A lone tryptophan sits among the helices of this binding site, with aliphatic and charged side chains for company. The target is a bacterial DUF2489 domain-containing protein, possibly just one domain of it, and the binder is a 63-residue minibinder that meets it with two helices. Every structure and outcome here comes from computation, with nothing measured at the bench.

Target sequence: MKMRHKEYIEKQRKRAANVAIGMLDGSIHYLEGAIELSSLRFEVGLPEDDKDFLAFTGVASEVDHLPIGAPRQYWSQEALYRHEPEIQQSIRWAKKISLSECKSIVARFNA

Starting binder: SRRRRKLARRLWILEYLYDKLARQLANGEIRGEDDIAEAREALRDLERYMARARRQIREVDAQ

Predicted complex (target, then binder):
Amino acid sequence: MKMRHKEYIEKQRKRAANVAIGMLDGSIHYLEGAIELSSLRFEVGLPEDDKDFLAFTGVASEVDHLPIGAPRQYWSQEALYRHEPEIQQSIRWAKKISLSECKSIVARFNA
Amino acid sequence: SRRRRKLARRLWILEYLYDKLARQLANGEIRGEDDIAEAREALRDLERYMARARRQIREVDAQ
């Protein structure tokens, strides 16, 4: 059965809300979640400059040099260790600039 | 170039986030000494990121 365009958007909106919930409650790594929300911005049926998703595009852009998520498997344990302080600083910074946008996404898309 | 356009978009987003947080502070929307201090720290981080993006754009323009 083919998924209708509206059903696909609704599915992606629910995914965005679930990711944001996980970022808020700590069940999803904040930077992994930010990268996913940035990617989802094209799939939720909103203008490209939607303010809530722009915050996560900014976070994703500033952390694209760090071993976050699947790319970690290609890094040595030593390199991962050396980058952990910057990852933790990035989490703190990312939360300061985007936590309210997580809450907004949950409110907009959590049915 | 593609790289320059990506850097320019990155800089524009960082400037937007800076202006938003700076306005929230100026308008008293952030309350409490700890939250104000954290917001000021985030503004300093954003200044560093914007400076880095501007330097990278200058490097691309010099090539």

Each mutant is compared with the parent sequence, meaning the best design so far. Target residues are always labelled as such; all others belong to the binder.

Y49I, in helix 2, ranks worse than the starting design. Tyrosine and isoleucine both rest against target E62 and the tryptophan, target W93, so the contacts do not explain the difference. The parent sequence keeps Y49.

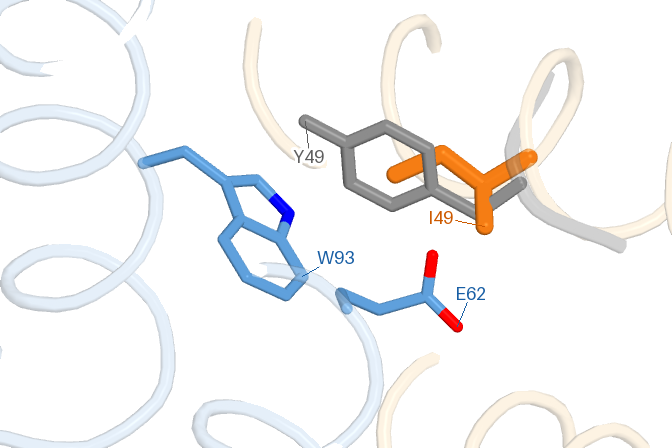
Y49I beside target E62 and W93, with the old side chain in gray, the new one in orange and target residues in blue. Here and below, any dashes link polar atoms that lie close in one sampled model; the description keeps to bonds found in a majority of the models.

Y16W, in helix 1, underperforms in silico and is dropped. Tyrosine lies against target K51 and L54, whereas tryptophan meets target K51 and A55. Elsewhere, L17 gains target I97 and R10 loses its packing against target S61, suggesting that the larger ring shifts how the helix sits.

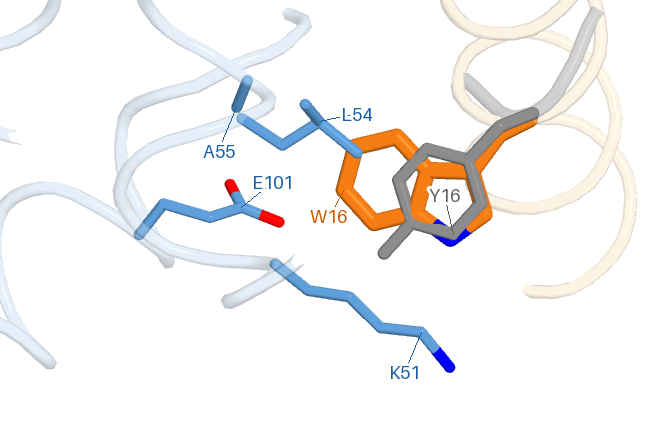
Y16W with target K51, L54, A55 and E101.

With R9D+L14K, both in helix 1, predicted binding is sharply reduced. In the parent sequence, R9 sits near the like charge of target R41, and L14 leans on target E62. The mutant cannot be placed reliably, so neither new charge can be singled out, and both are discarded.

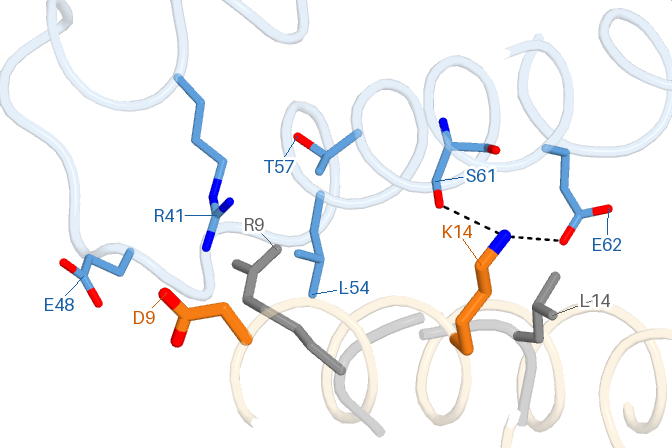
R9D+L14K among target residues including R41, L54 and E62.

R10K, in helix 1, ranks better and enters the parent sequence. Arginine hydrogen-bonds to target S61 and forms salt bridges with target E62 and D64; lysine lies along target S61 and E62, keeping only the bridge to the latter. L14 leaves target E62, but L17 gains target I97, while L21 and A39 reach target K96. Better seating elsewhere may outweigh the lost polar bonds.

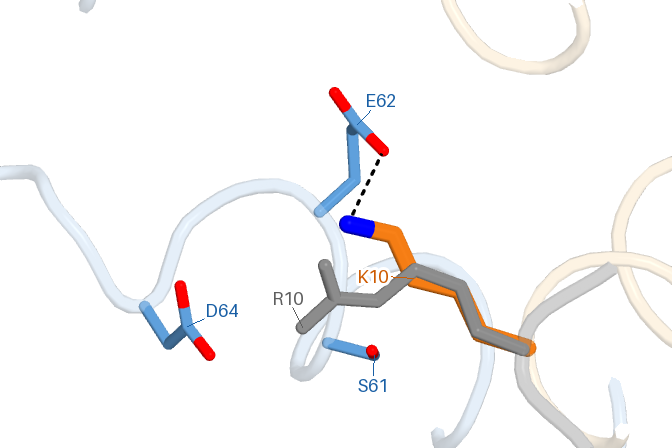
R10K with target S61, E62 and D64.

L17I is expected to reduce affinity greatly. This helix 1 leucine nestles against target A55 and I97, and the isoleucine mutant has no dependable binding geometry. Branching closer to the backbone plausibly fits this spot poorly, even at identical size. L17 stays.

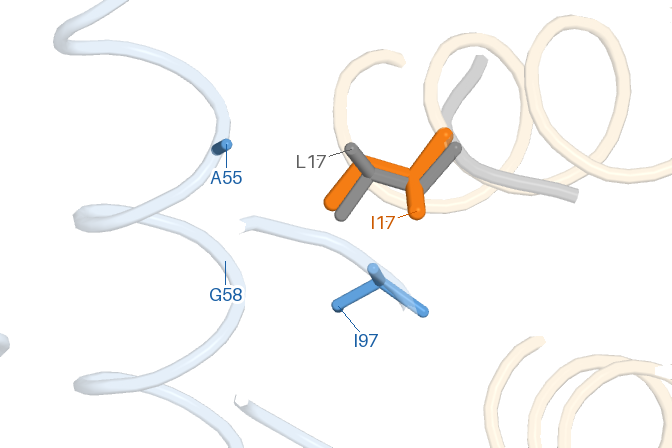
L17I near target A55, G58 and I97.

For D45T, in helix 2, predicted affinity is higher, and the substitution is carried forward. Aspartate's hydrogen bond to target Q89 disappears, while contact with target W93 persists. A neutral side chain bearing a methyl group is probably a better neighbour for the indole ring than a carboxylate.

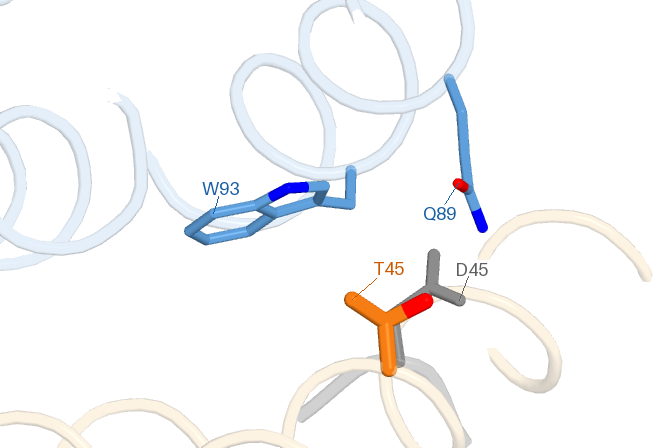
D45T beside target Q89 and W93.

K10E+W12Y ranks worse and is set aside. The salt bridge from K10 to target E62 gives way to two neighbouring negative charges, and tyrosine only grazes target L54, where W12 of helix 1 sits snugly. Repulsion, lost packing or both could be responsible.

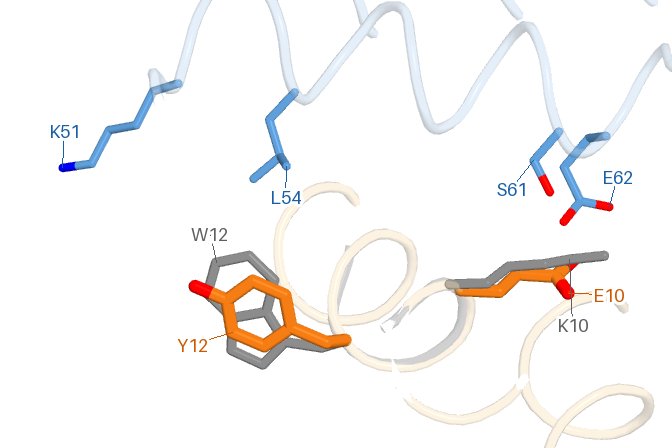
K10E+W12Y with target K51, L54, S61 and E62.

K20Q, in helix 1, underperforms heavily in silico, so lysine is retained. A salt bridge with target E101 becomes a hydrogen bond to the same residue. Losing the charge pair may contribute, although that alone hardly explains so large a drop.

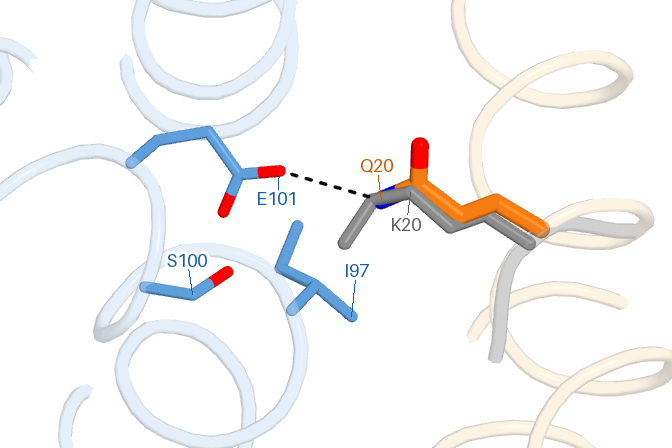
K20Q near target I97, S100 and E101.

I13S+Y49I outperforms the parent sequence in silico and replaces it. I13, in helix 1, touches target L54 and T57; serine keeps both contacts and hydrogen-bonds to the target backbone at L54, A55 and G58. I49 retains tyrosine's neighbours but lacks the hydrogen bond that Y49 makes to target W93 in this background. W12, L14 and Y16 gain contacts, while L21 and A39 lose target K96. Since Y49I alone ranks worse in the starting design, serine is the likelier source of the gain, perhaps by letting the helix approach more closely.

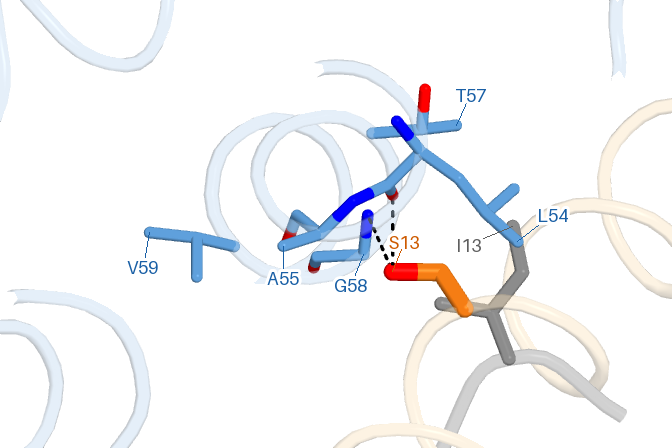
I13S with target L54, A55, T57, G58 and V59.

With L46S, in helix 2, predicted binding is improved, and serine is adopted. Nonpolar contact with target W93 and I97 is exchanged for a hydrogen bond to that tryptophan. L14 now reaches target W93 too, and K20 settles against target E101, though S13 loses target T57. A small polar residue seems to suit this space.

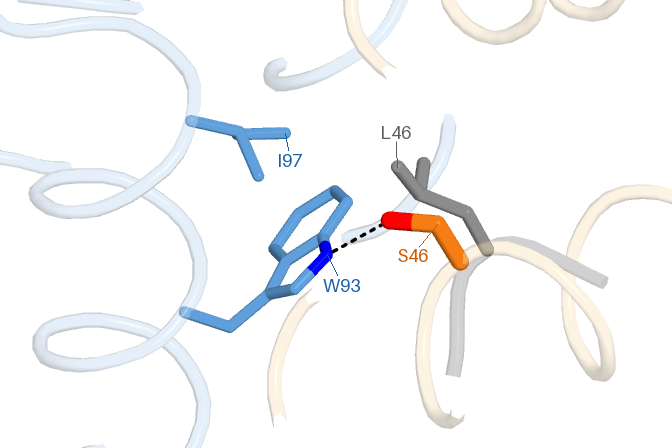
L46S beside target W93 and I97.

K10Q+K20T has lower predicted affinity and is not kept. Q10 still touches target S61 but cannot form the salt bridge to target E62. T20 merely brushes the surface, whereas K20 pairs with target E101 and hydrogen-bonds to target S100 and the backbone of target I97. Y16 also loses its bond to target E101. Added packing by L17 and L21 apparently fails to compensate.

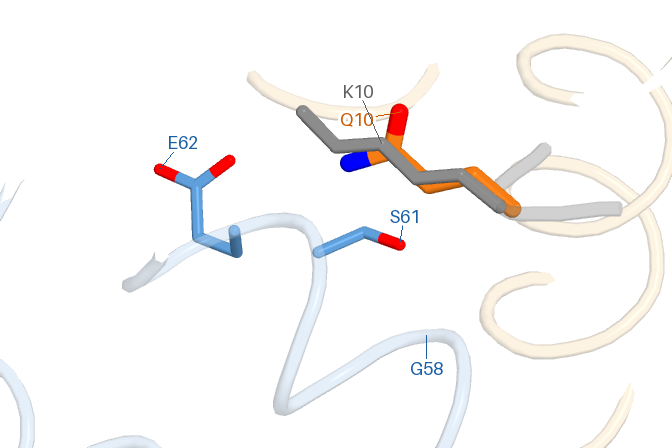
K10Q near target G58, S61 and E62.

S46L+R52K, both in helix 2, ranks worse, leaving the parent sequence unchanged. Leucine restores the earlier packing at the cost of the hydrogen bond to target W93, and L14 loses that ring as well. The shorter K52 makes no lasting contact, where R52 forms a salt bridge with target E62. Either substitution could account for the decline.

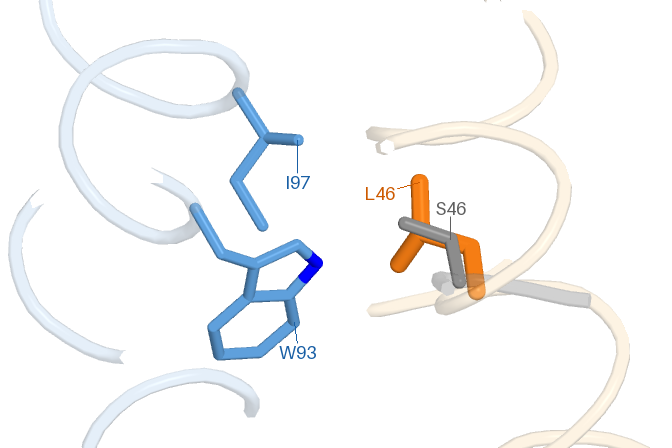
S46L with target W93 and I97.

R9L+K20H is expected to enhance affinity, and both substitutions join the parent sequence. L9 removes a positive charge near target R41 and settles onto target L54 and T57. H20 trades lysine's polar network for a hydrogen bond to target E101, while L17 gains target S98 and E101 and L21 regains target K96. Swapping repulsion for packing is an appealing explanation, but neither substitution is tested alone.

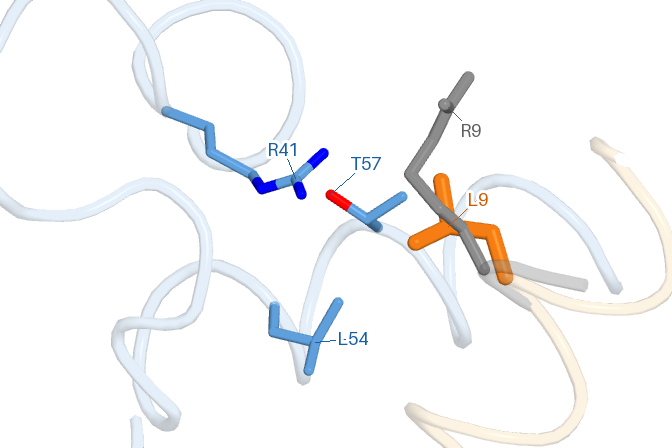
R9L beside target R41, L54 and T57.

For K10H+L14Y, predicted affinity is far lower, and the pair is rejected. H10 hydrogen-bonds to target S61 but gives up the salt bridge to target E62. Y14 bonds to the backbone of target G58 but loses target W93. L9, W12 and S13 each shed a contact, so the new hydrogen bonds may come at the expense of the fit along helix 1.

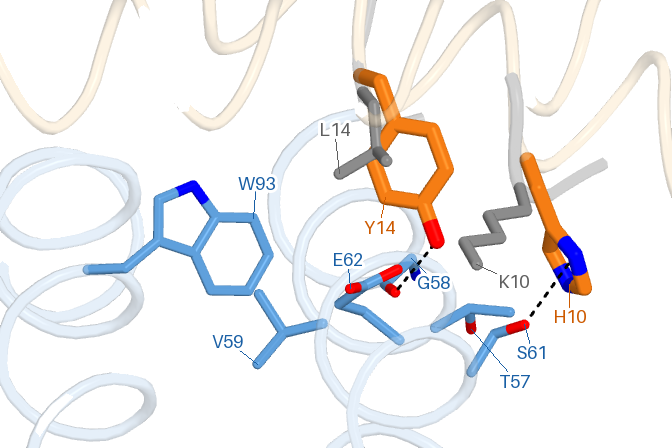
K10H+L14Y among target residues including G58, S61, E62 and W93.

Y18M+L21W, in helix 1, ranks far worse and goes no further. Y18 only skims target I97, and methionine finds no stable partner. W21 keeps leucine's contacts with target K96 and I97 and adds a bond to the latter's backbone. Although W12 and Y16 gain packing, L9 loses target L54, and S13 loses its bonds to target L54 and A55. The bulky ring might be levering the helix out of position.

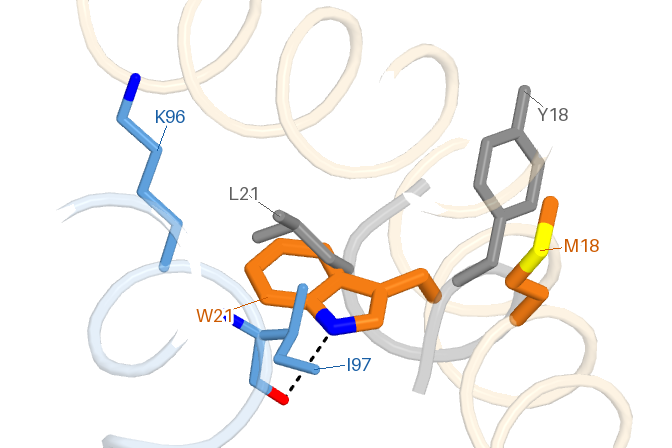
Y18M+L21W near target K96 and I97.

K10R+D34E underperforms in silico, and neither substitution is retained. Arginine hydrogen-bonds to target S61 but lacks lysine's salt bridge to target E62. Position 34, in helix 2, has no persistent target contact with either side chain. That points toward position 10, in line with the earlier preference for lysine.

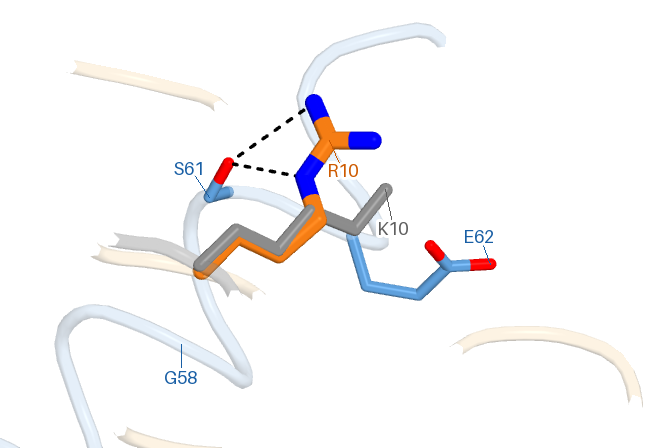
K10R with target G58, S61 and E62.

Y18V+A39Y leaves predicted binding essentially unchanged, so the parent sequence stands. Valine gives up a marginal contact with target I97, and Y39, in helix 2, meets target K96 as alanine does. E38 gains packing while L14, L17 and L21 each lose some. These positions may be tolerant, or the effects may cancel.

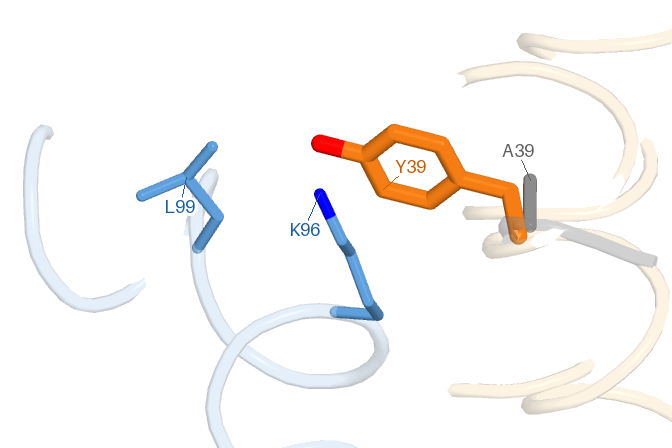
A39Y beside target K96 and L99.

S46Y is expected to reduce affinity severely, and serine stays. S46 hydrogen-bonds to target W93, but the tyrosine mutant yields no trustworthy placement. Its ring is probably too large for this space, despite also carrying a hydroxyl.

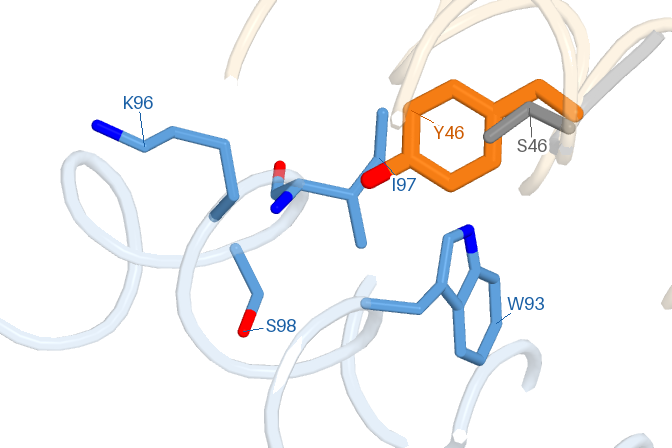
S46Y overlaid on the parent sequence's pose, with target W93, K96, I97 and S98.

L9V+I49T ranks far worse and is discarded. Valine scarcely reaches target L54 and T57, and threonine keeps target E62 but loses target W93. L14 and L17 also lose contacts. Both substitutions remove nonpolar surface, a likely cost that cannot be divided between them.

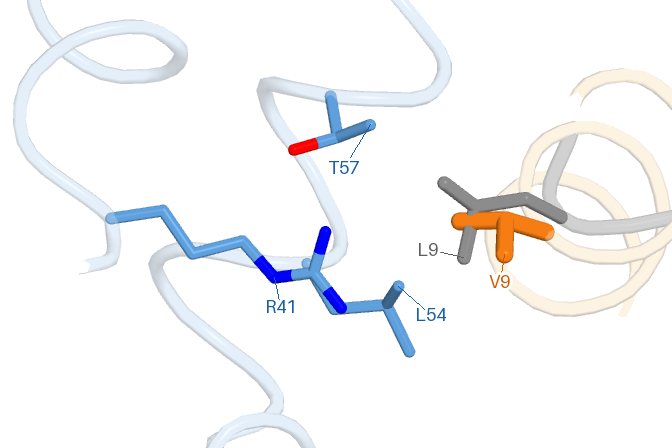
L9V near target R41, L54 and T57.

The best design overall carries R9L+K10 in place of the two original arginines, written in full as R9L+R10K+I13S+K20H+D45T+L46S+Y49I. It ranks far better than the start, and its interface is predicted with confidence.

Final binder: SRRRRKLALKLWSLEYLYDHLARQLANGEIRGEDDIAEAREALRTSERIMARARRQIREVDAQ

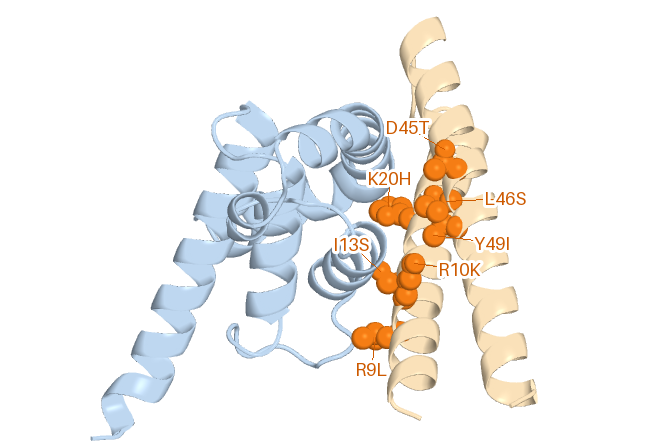
The whole final complex, with the target in pale blue, the binder in pale orange and side chains that differ from the start as orange spheres.

Against this target, the predictions favor surrounding target W93 with modestly sized, uncharged side chains: L14, T45 and I49 for packing, and S46 for a hydrogen bond. Isoleucine at 49, however, is supported only in the company of S13, whose small polar side chain bonds to the target backbone. Helix 1 also supplies nonpolar contact, with L9 and W12 on target L54, L17 on target A55 and I97, and L21 on target K96 and I97. Among polar contacts, the modelled interface pairs K10 and R52 with target E62, and the hydrogen-bonding Y16 and H20 with target E101, though histidine's own contribution is unresolved.

The predictions disfavor isoleucine at 17, glutamine at 20, tryptophan at 16 and tyrosine at 46. Paired substitutions argue more tentatively against an acid at 10, large aromatics at 14 or 21, and trimming the nonpolar side chains at 9 and 49.